# Substitutions in a minibinder against an archaeal SAD domain protein

The target is an archaeal threonyl/alanyl tRNA synthetase SAD domain-containing protein.

Target sequence: MKPNEGRLQTGEHILAKILENKIINCKVRIAKFFSDYGEVEFLTTYDLRKIPLEDLNFEINKIVKSNLNVNIQIFNKMEIKDFEKLRVNKELEKIRIVSIGDFDSRPCGDPHINKTLEIGNFYVEKIKRVGNNRYRITFRVE

Starting binder sequence: QPTADQVLTMMGILYINYQKALAAAEAAGDTARVKAVEDFYENEKDRLFLLLRAADGDETEDHRRERRRFEQQ

This is the structural model for those sequences.
Amino acid sequence: MKPNEGRLQTGEHILAKILENKIINCKVRIAKFFSDYGEVEFLTTYDLRKIPLEDLNFEINKIVKSNLNVNIQIFNKMEIKDFEKLRVNKELEKIRIVSIGDFDSRPCGDPHINKTLEIGNFYVEKIKRVGNNRYRITFRVE
Amino acid sequence: QPTADQVLTMMGILYINYQKALAAAEAAGDTARVKAVEDFYENEKDRLFLLLRAADGDETEDHRRERRRFEQQ
């Protein structure tokens, strides 16, 4: 496990939920986590570069400071309402769901922290257009 | 060179195989095997990510060098 991976992973979930709430056709394509930063690519018709970083980071840190519980539950796929809507391999029999309070729940098989305050200083550093309807957001922890 | 969709598919398959291997190692209480499974998964994620960068056409020279290092293992 890389240093800070739990901070970065949980922070990325918050970032993704904020964007998905604001933008109807916004989906995570892929994420990559390094030691003290990460990258997430979104597929969306909205120009993410129009979002002021200052405002985005304020929203993220508001959730971080709420100190929400991060819970991990494993379900059989038959226990999941609307399973066909999840971004998971449909052949999996068991699905690991990471929930951040009532704010977000999504499939994720990677490490997380236990409470959002443990994320500490997390911020979006830049947003870059990397293809048609494809944007890369670089985020960092200190 | 696989396509971006092919690499994303390979990542999904890697994850399925990882979950199976991890569950087996954990059930056996084999902490050395757990570490080996985790190390293999991290290594393969890094390799497939570099293949994805190549497939997307946004590979840097450093990414290309690292990808070729994996090819020579």

All structures and binding outcomes here are computer predictions, not measurements.

## 1. Glu42 to Asp and Leu52 to Gln

Both substitutions are in the binder's second helix, where Glu42 sits near the like charge of target Glu5 and Leu52 rests against target Ile30. The model predicts severely impaired binding compared with the starting design, our first baseline.

No reliable pose emerges. Polar glutamine may be a poor partner for the isoleucine, but its effect cannot be separated from that of shortening the acid at 42.

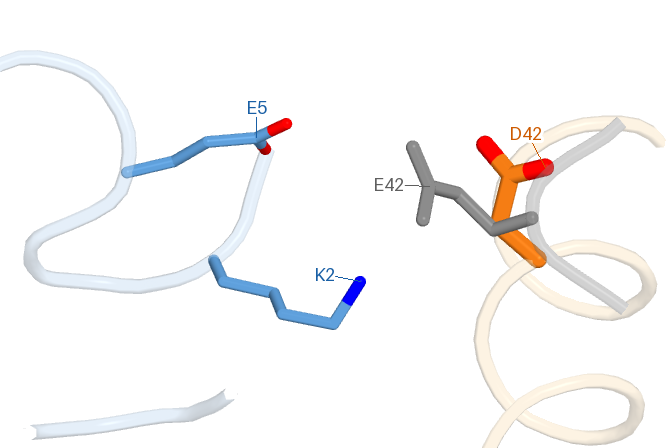
Glu42 to Asp near target Lys2 and Glu5, with the old side chain in gray, the new one in orange and target residues in blue. Dashes in these pictures mark polar contacts in a single prediction; the description keeps to bonds found in a majority of the models.

## 2. Asp56 to Gly

Binder Asp56, in helix 2, forms salt bridges with target Arg29 and Arg134 and leans against the latter, though it also lies near the target's acidic Glu41. Think of this substitution as a large downgrade to predicted binding.

The model cannot place the mutant with confidence. Glycine has no side chain to pair with either arginine, and its flexibility may also loosen the helix.

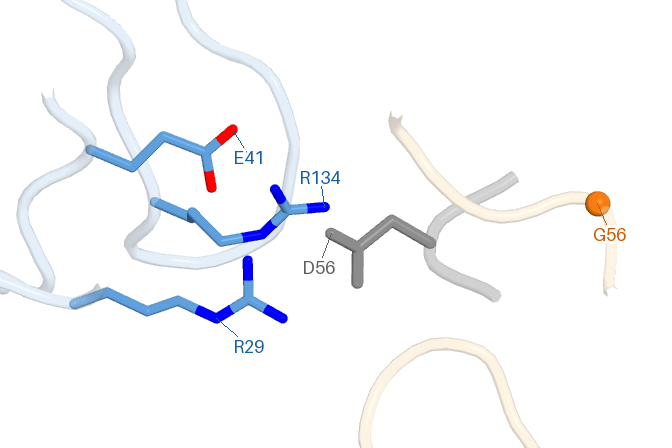
Asp56 to Gly, overlaid on the baseline pose, with target Arg29, Glu41 and Arg134.

## 3. Phe49 to Glu

The ring of binder Phe49, in helix 2, lies against target Lys32. In predicted binding, the glutamate mutant underperforms the baseline.

Its pose is uncertain. An acid beside a lysine sounds attractive, but much of a lysine is hydrocarbon, and the ring probably covers that stretch better than glutamate can.

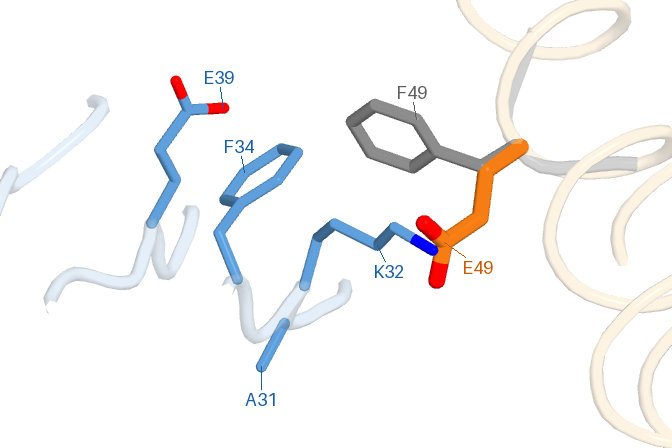
Phe49 to Glu, overlaid on the baseline pose, with target Ala31, Lys32, Phe34 and Glu39.

## 4. Arg53 to Asn

Binder Arg53, in helix 2, pairs with target Glu39 while sitting close to the positive charge of target Arg136. With asparagine on the binder, computed binding is far down against the baseline.

There is no dependable pose to inspect. Asparagine is short and neutral, so losing the salt bridge likely costs more than easing the repulsion saves.

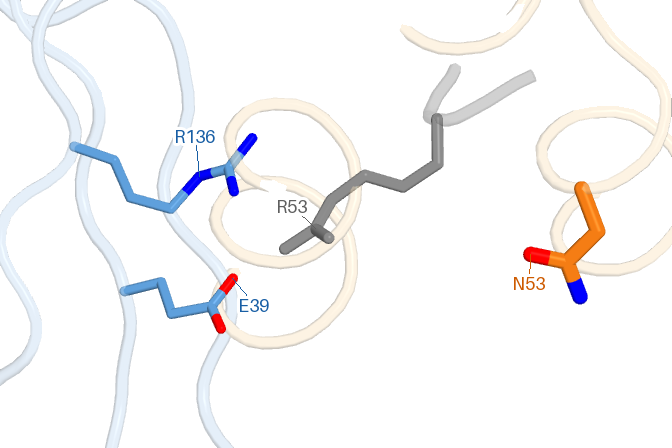
Arg53 to Asn, overlaid on the baseline pose, with target Glu39 and Arg136.

## 5. Arg53 to Glu

This mutant reverses the charge of the same binder arginine, beside target Glu39 and Arg136. For modelled binding, the substitution is strongly detrimental.

Again the placement is unresolved. Glutamate could in principle pair with the target's arginine, but it presumably turns the attraction to target Glu39 into repulsion.

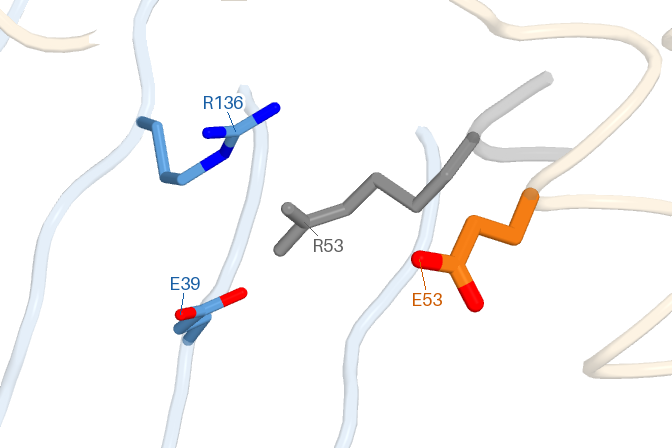
Arg53 to Glu, overlaid on the baseline pose, with target Glu39 and Arg136.

## 6. Ile16 to Met

Ile16, in the binder's first helix, contacts Asn89 in a target loop. Methionine here is predicted to strongly disfavor complex formation.

The model settles on no clear arrangement. Methionine is still hydrophobic, so the trouble may be fitting a longer side chain against the loop.

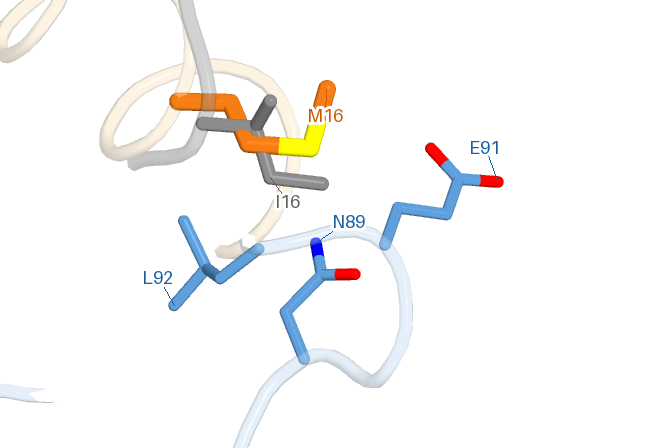
Ile16 to Met, with target Asn89, Glu91 and Leu92.

## 7. Leu8 to Gln and Phe49 to Gln

Binder Leu8, in helix 1, only grazes target Arg29 and Ile30, while binder Phe49 covers target Lys32. The model's output for the pair is greatly impaired binding.

No trustworthy complex results. Both substitutions trade hydrophobic surface for an amide that is costly to bury, and either could be responsible.

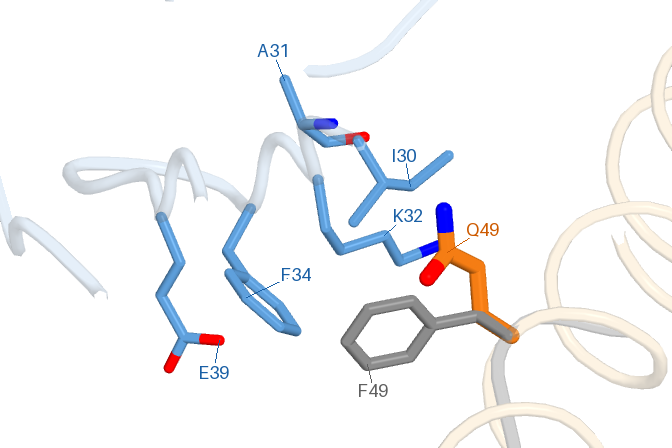
Phe49 to Gln, overlaid on the baseline pose, with target Ile30, Ala31, Lys32, Phe34 and Glu39.

## 8. Ile16 to Ala

Binder Ile16, the contact with target Asn89, is now cut back to a methyl group. Think of this as a large upgrade to predicted binding. The mutant becomes the baseline.

The binder shifts, bringing its Ala16 and Tyr15 against target Leu92 and its Leu8 and Met11 against target Ile30. A small residue probably lets helix 1 settle in a way that neither isoleucine nor methionine allows, so trimming one side chain can create contacts for several others.

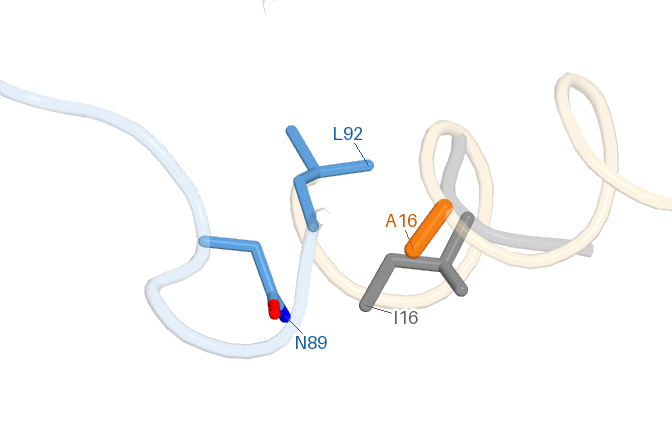
Ile16 to Ala, with target Asn89 and Leu92.

## 9. Phe49 to Tyr and Arg53 to Tyr

In the new baseline, binder Phe49 still lies on target Lys32, and binder Arg53 bridges target Glu39 and Glu41 near target Arg136. The double mutant is predicted to underperform the baseline by a wide margin.

Binder Tyr49 touches target Ala31 and Lys32 and hydrogen-bonds to the alanine's backbone. Binder Tyr53 meets target Lys32 and Arg136 and hydrogen-bonds to target Glu39. Salt bridges appear elsewhere, but binder Leu8 and Ala16 lose their hydrophobic contacts. Those losses, plus the missing positive charge at 53, may outweigh the gains.

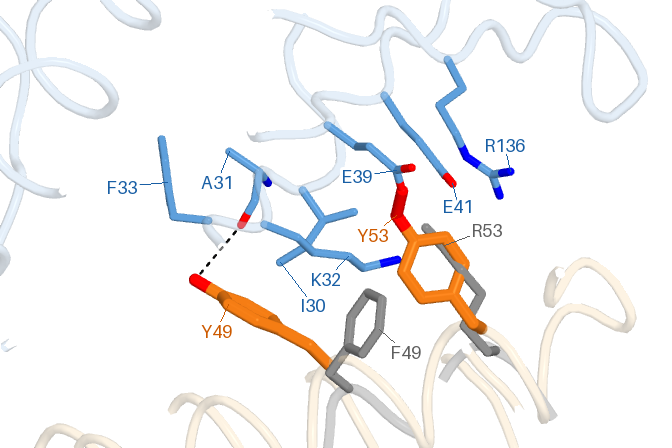
Phe49 to Tyr and Arg53 to Tyr, with target residues including Ala31, Lys32, Glu39, Glu41 and Arg136.

## 10. Tyr41 to Leu

Binder Tyr41, in helix 2, makes only glancing contact with target Asp110. With leucine there, expected binding is sharply down against the baseline.

The pose becomes uncertain, and so light a contact does not explain the drop. The ring might help support the binder's own fold.

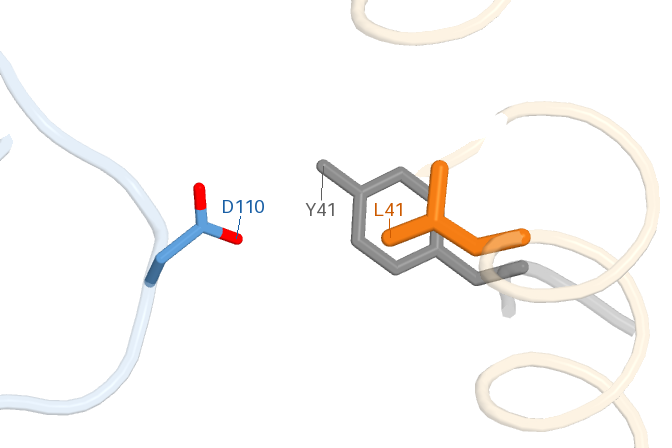
Tyr41 to Leu, with target Asp110.

## 11. Phe49 to Tyr

This mutant only adds a hydroxyl to the binder ring that rests on target Lys32. For predicted binding it is beneficial, and Tyr49 joins Ala16 in the baseline.

Tyrosine keeps the lysine contact and adds a hydrogen bond to target Glu39. That apparently outweighs binder Ala16 leaving target Leu92 and binder Arg53 losing its bridge to target Glu41. It also points to Arg53 to Tyr as the damaging half of mutant 9.

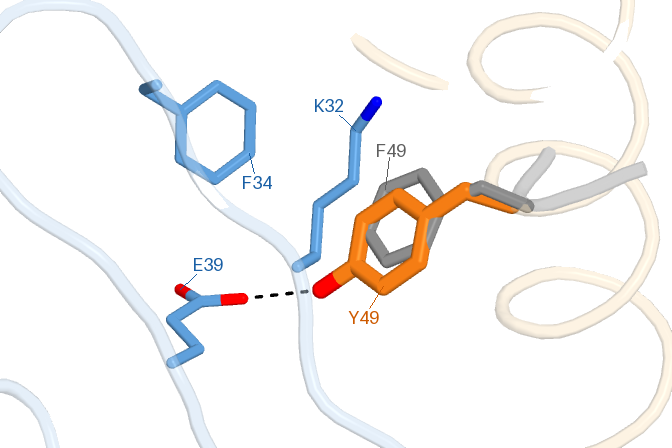
Phe49 to Tyr, with target Lys32, Phe34 and Glu39.

## 12. Lys45 to Tyr

Binder Lys45, in helix 2, forms a salt bridge with target Asp110. Tyrosine is expected to disfavor complex formation heavily.

The new ring lies on target Lys32 and hydrogen-bonds to the backbone of target Ala31, while binder Tyr15 and Glu42 also gain bonds to the target backbone. However, the lysine's charge is gone and binder Arg53 no longer pairs with target Glu39. The added hydrogen bonds seem a poor trade for those salt bridges.

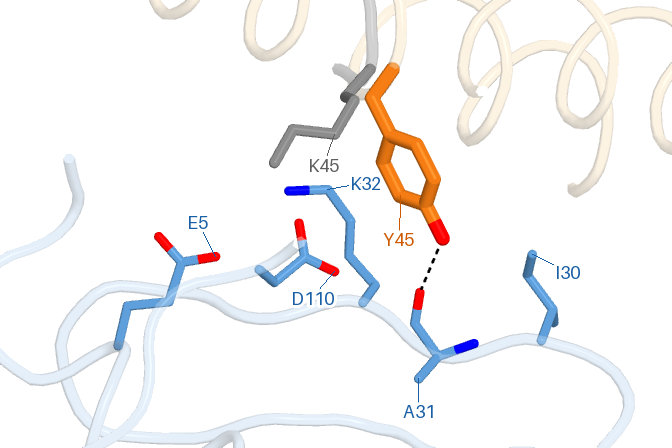
Lys45 to Tyr, with target Glu5, Ile30, Ala31, Lys32 and Asp110.

## 13. Ala4 to Lys

Binder Ala4, early in helix 1, just brushes target Arg29. The model reports badly impaired binding for lysine.

It finds no convincing pose. A long, positive side chain could crowd or repel the target's arginine.

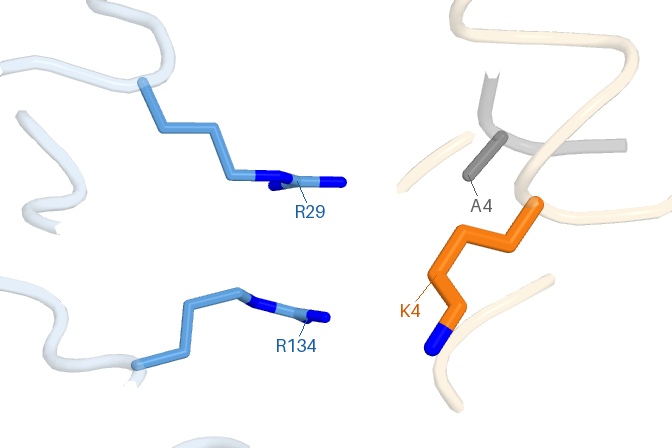
Ala4 to Lys, with target Arg29 and Arg134.

## 14. Tyr15 to Lys and Asp46 to Thr

Binder Tyr15, in helix 1, sits against target Leu92 and Gly109, and binder Asp46, in helix 2, bridges target Lys2 and Lys32. Think of the pair as a major downgrade to modelled binding.

Lys15 finds no stable partner, and Thr46 offers only a hydrogen bond to target Lys32. Binder Arg53 also switches from target Glu39 to Glu41, approaching the like charge of target Arg29. Losing the acid between two lysines is a plausible cause, though this mutant does not isolate it.

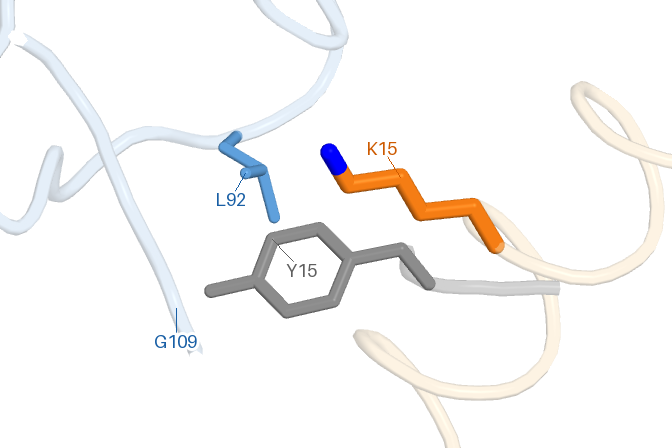
Tyr15 to Lys, with target Leu92 and Gly109.

## 15. Asp46 to Tyr and Arg53 to Tyr

Binder Asp46 pairs with target Lys2 and Lys32, while binder Arg53 pairs with target Glu39 and lies against target Arg136. With tyrosines at both positions, predicted binding falls short of the baseline.

Both rings contact target Phe34, and Tyr53 also touches target Lys32 and hydrogen-bonds to target Glu39. Binder Tyr49 gives up its own bond to that glutamate for one to the backbone of target Phe33. Extra aromatic packing probably makes up only part of what the charge pairs supply.

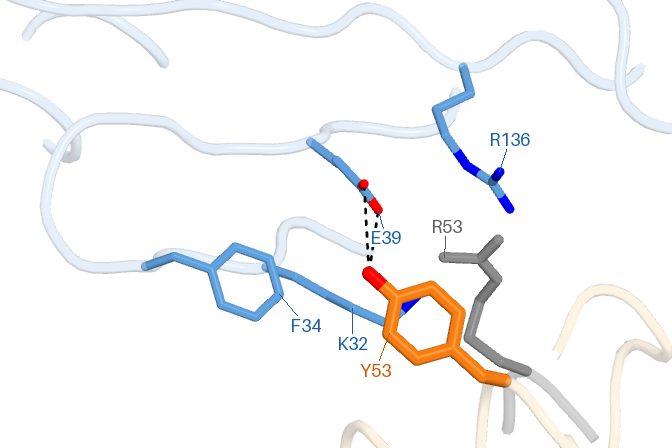
Arg53 to Tyr, with target Lys32, Phe34, Glu39 and Arg136.

## 16. Ala4 to Ser and Tyr15 to Lys

Binder Ala4 is at the edge of contact with target Arg29, and binder Tyr15 rests on target Leu92 and Gly109. With both substitutions, computed binding is up against the baseline, and both are carried forward.

Ser4 still hardly reaches the arginine, and Lys15 holds no steady contact. Elsewhere, binder Ala16 meets target Asn89 and Leu92, and binder Tyr41 hydrogen-bonds to target Asp110, which loses its bridge to binder Lys45. Binder Asp56 also stops packing against target Arg134. The benefit may come from this rearrangement, and neither substitution can take sole credit. Since Lys15 is tolerated here, Thr46 looks the likelier problem in mutant 14.

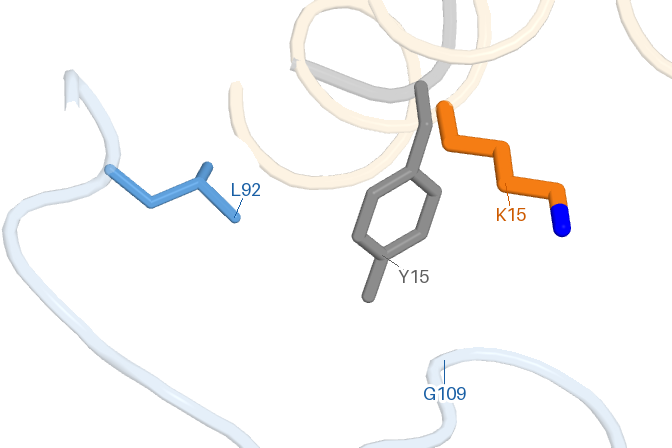
Tyr15 to Lys, with target Leu92 and Gly109.

## 17. Ile13 to Val

Binder Ile13, in helix 1, only skims target Asn89. For predicted binding, valine is about neutral, and the baseline stays as it is.

Valine makes the same marginal contact, which suggests that the missing carbon does little at the interface.

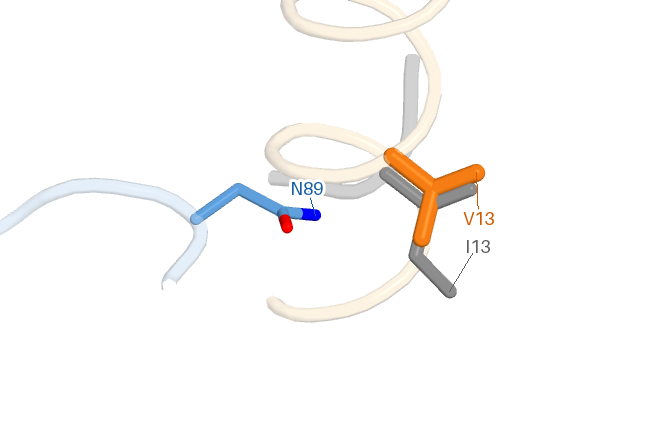
Ile13 to Val, with target Asn89.

## What the predictions favor

The best design is mutant 16, which carries Ser4, Lys15, Ala16 and Tyr49. It has a confidently modelled interface and far better predicted binding than the start.

Final binder sequence: QPTSDQVLTMMGILKANYQKALAAAEAAGDTARVKAVEDFYENEKDRLYLLLRAADGDETEDHRRERRRFEQQ

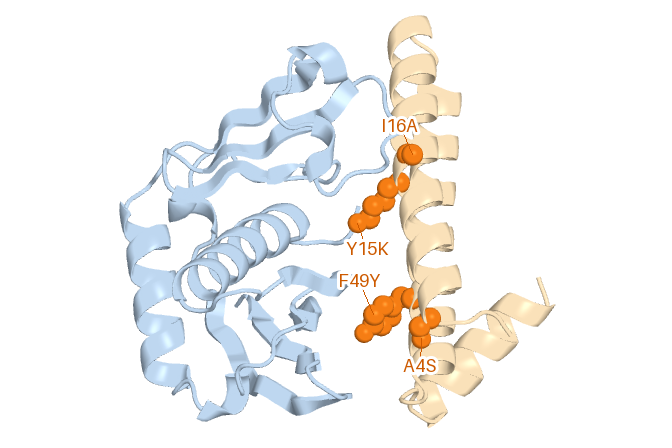
The final complex, with the target in pale blue, the binder in pale orange and side chains that differ from the start as orange spheres.

Along binder helix 2, the predictions favor charges that complement the target's: an acid at 46 for target Lys2 and Lys32, arginine at 53 for target Glu39, and an acid at 56 for target Arg29 and Arg134. They also favor keeping binder Lys45, which ends up paired with target Glu5, and binder Tyr41, which bonds to target Asp110. Position 49 does best with an aromatic ring over target Lys32, preferably tyrosine, whose hydroxyl reaches target Glu39.

On helix 1, they favor a small residue at 16 beside target Asn89 and Leu92. That appears to let binder Leu8 and Met11 join Leu52 around the target's Ile30. Binder position 13 accepts valine, and 15 can do without its ring, at least alongside Ser4.

The predictions argue against bulk at 16, lysine at 4, glutamate or glutamine in place of the hydrophobic contacts, and trading the helix 2 charges for tyrosines, even when the new rings make additional contacts.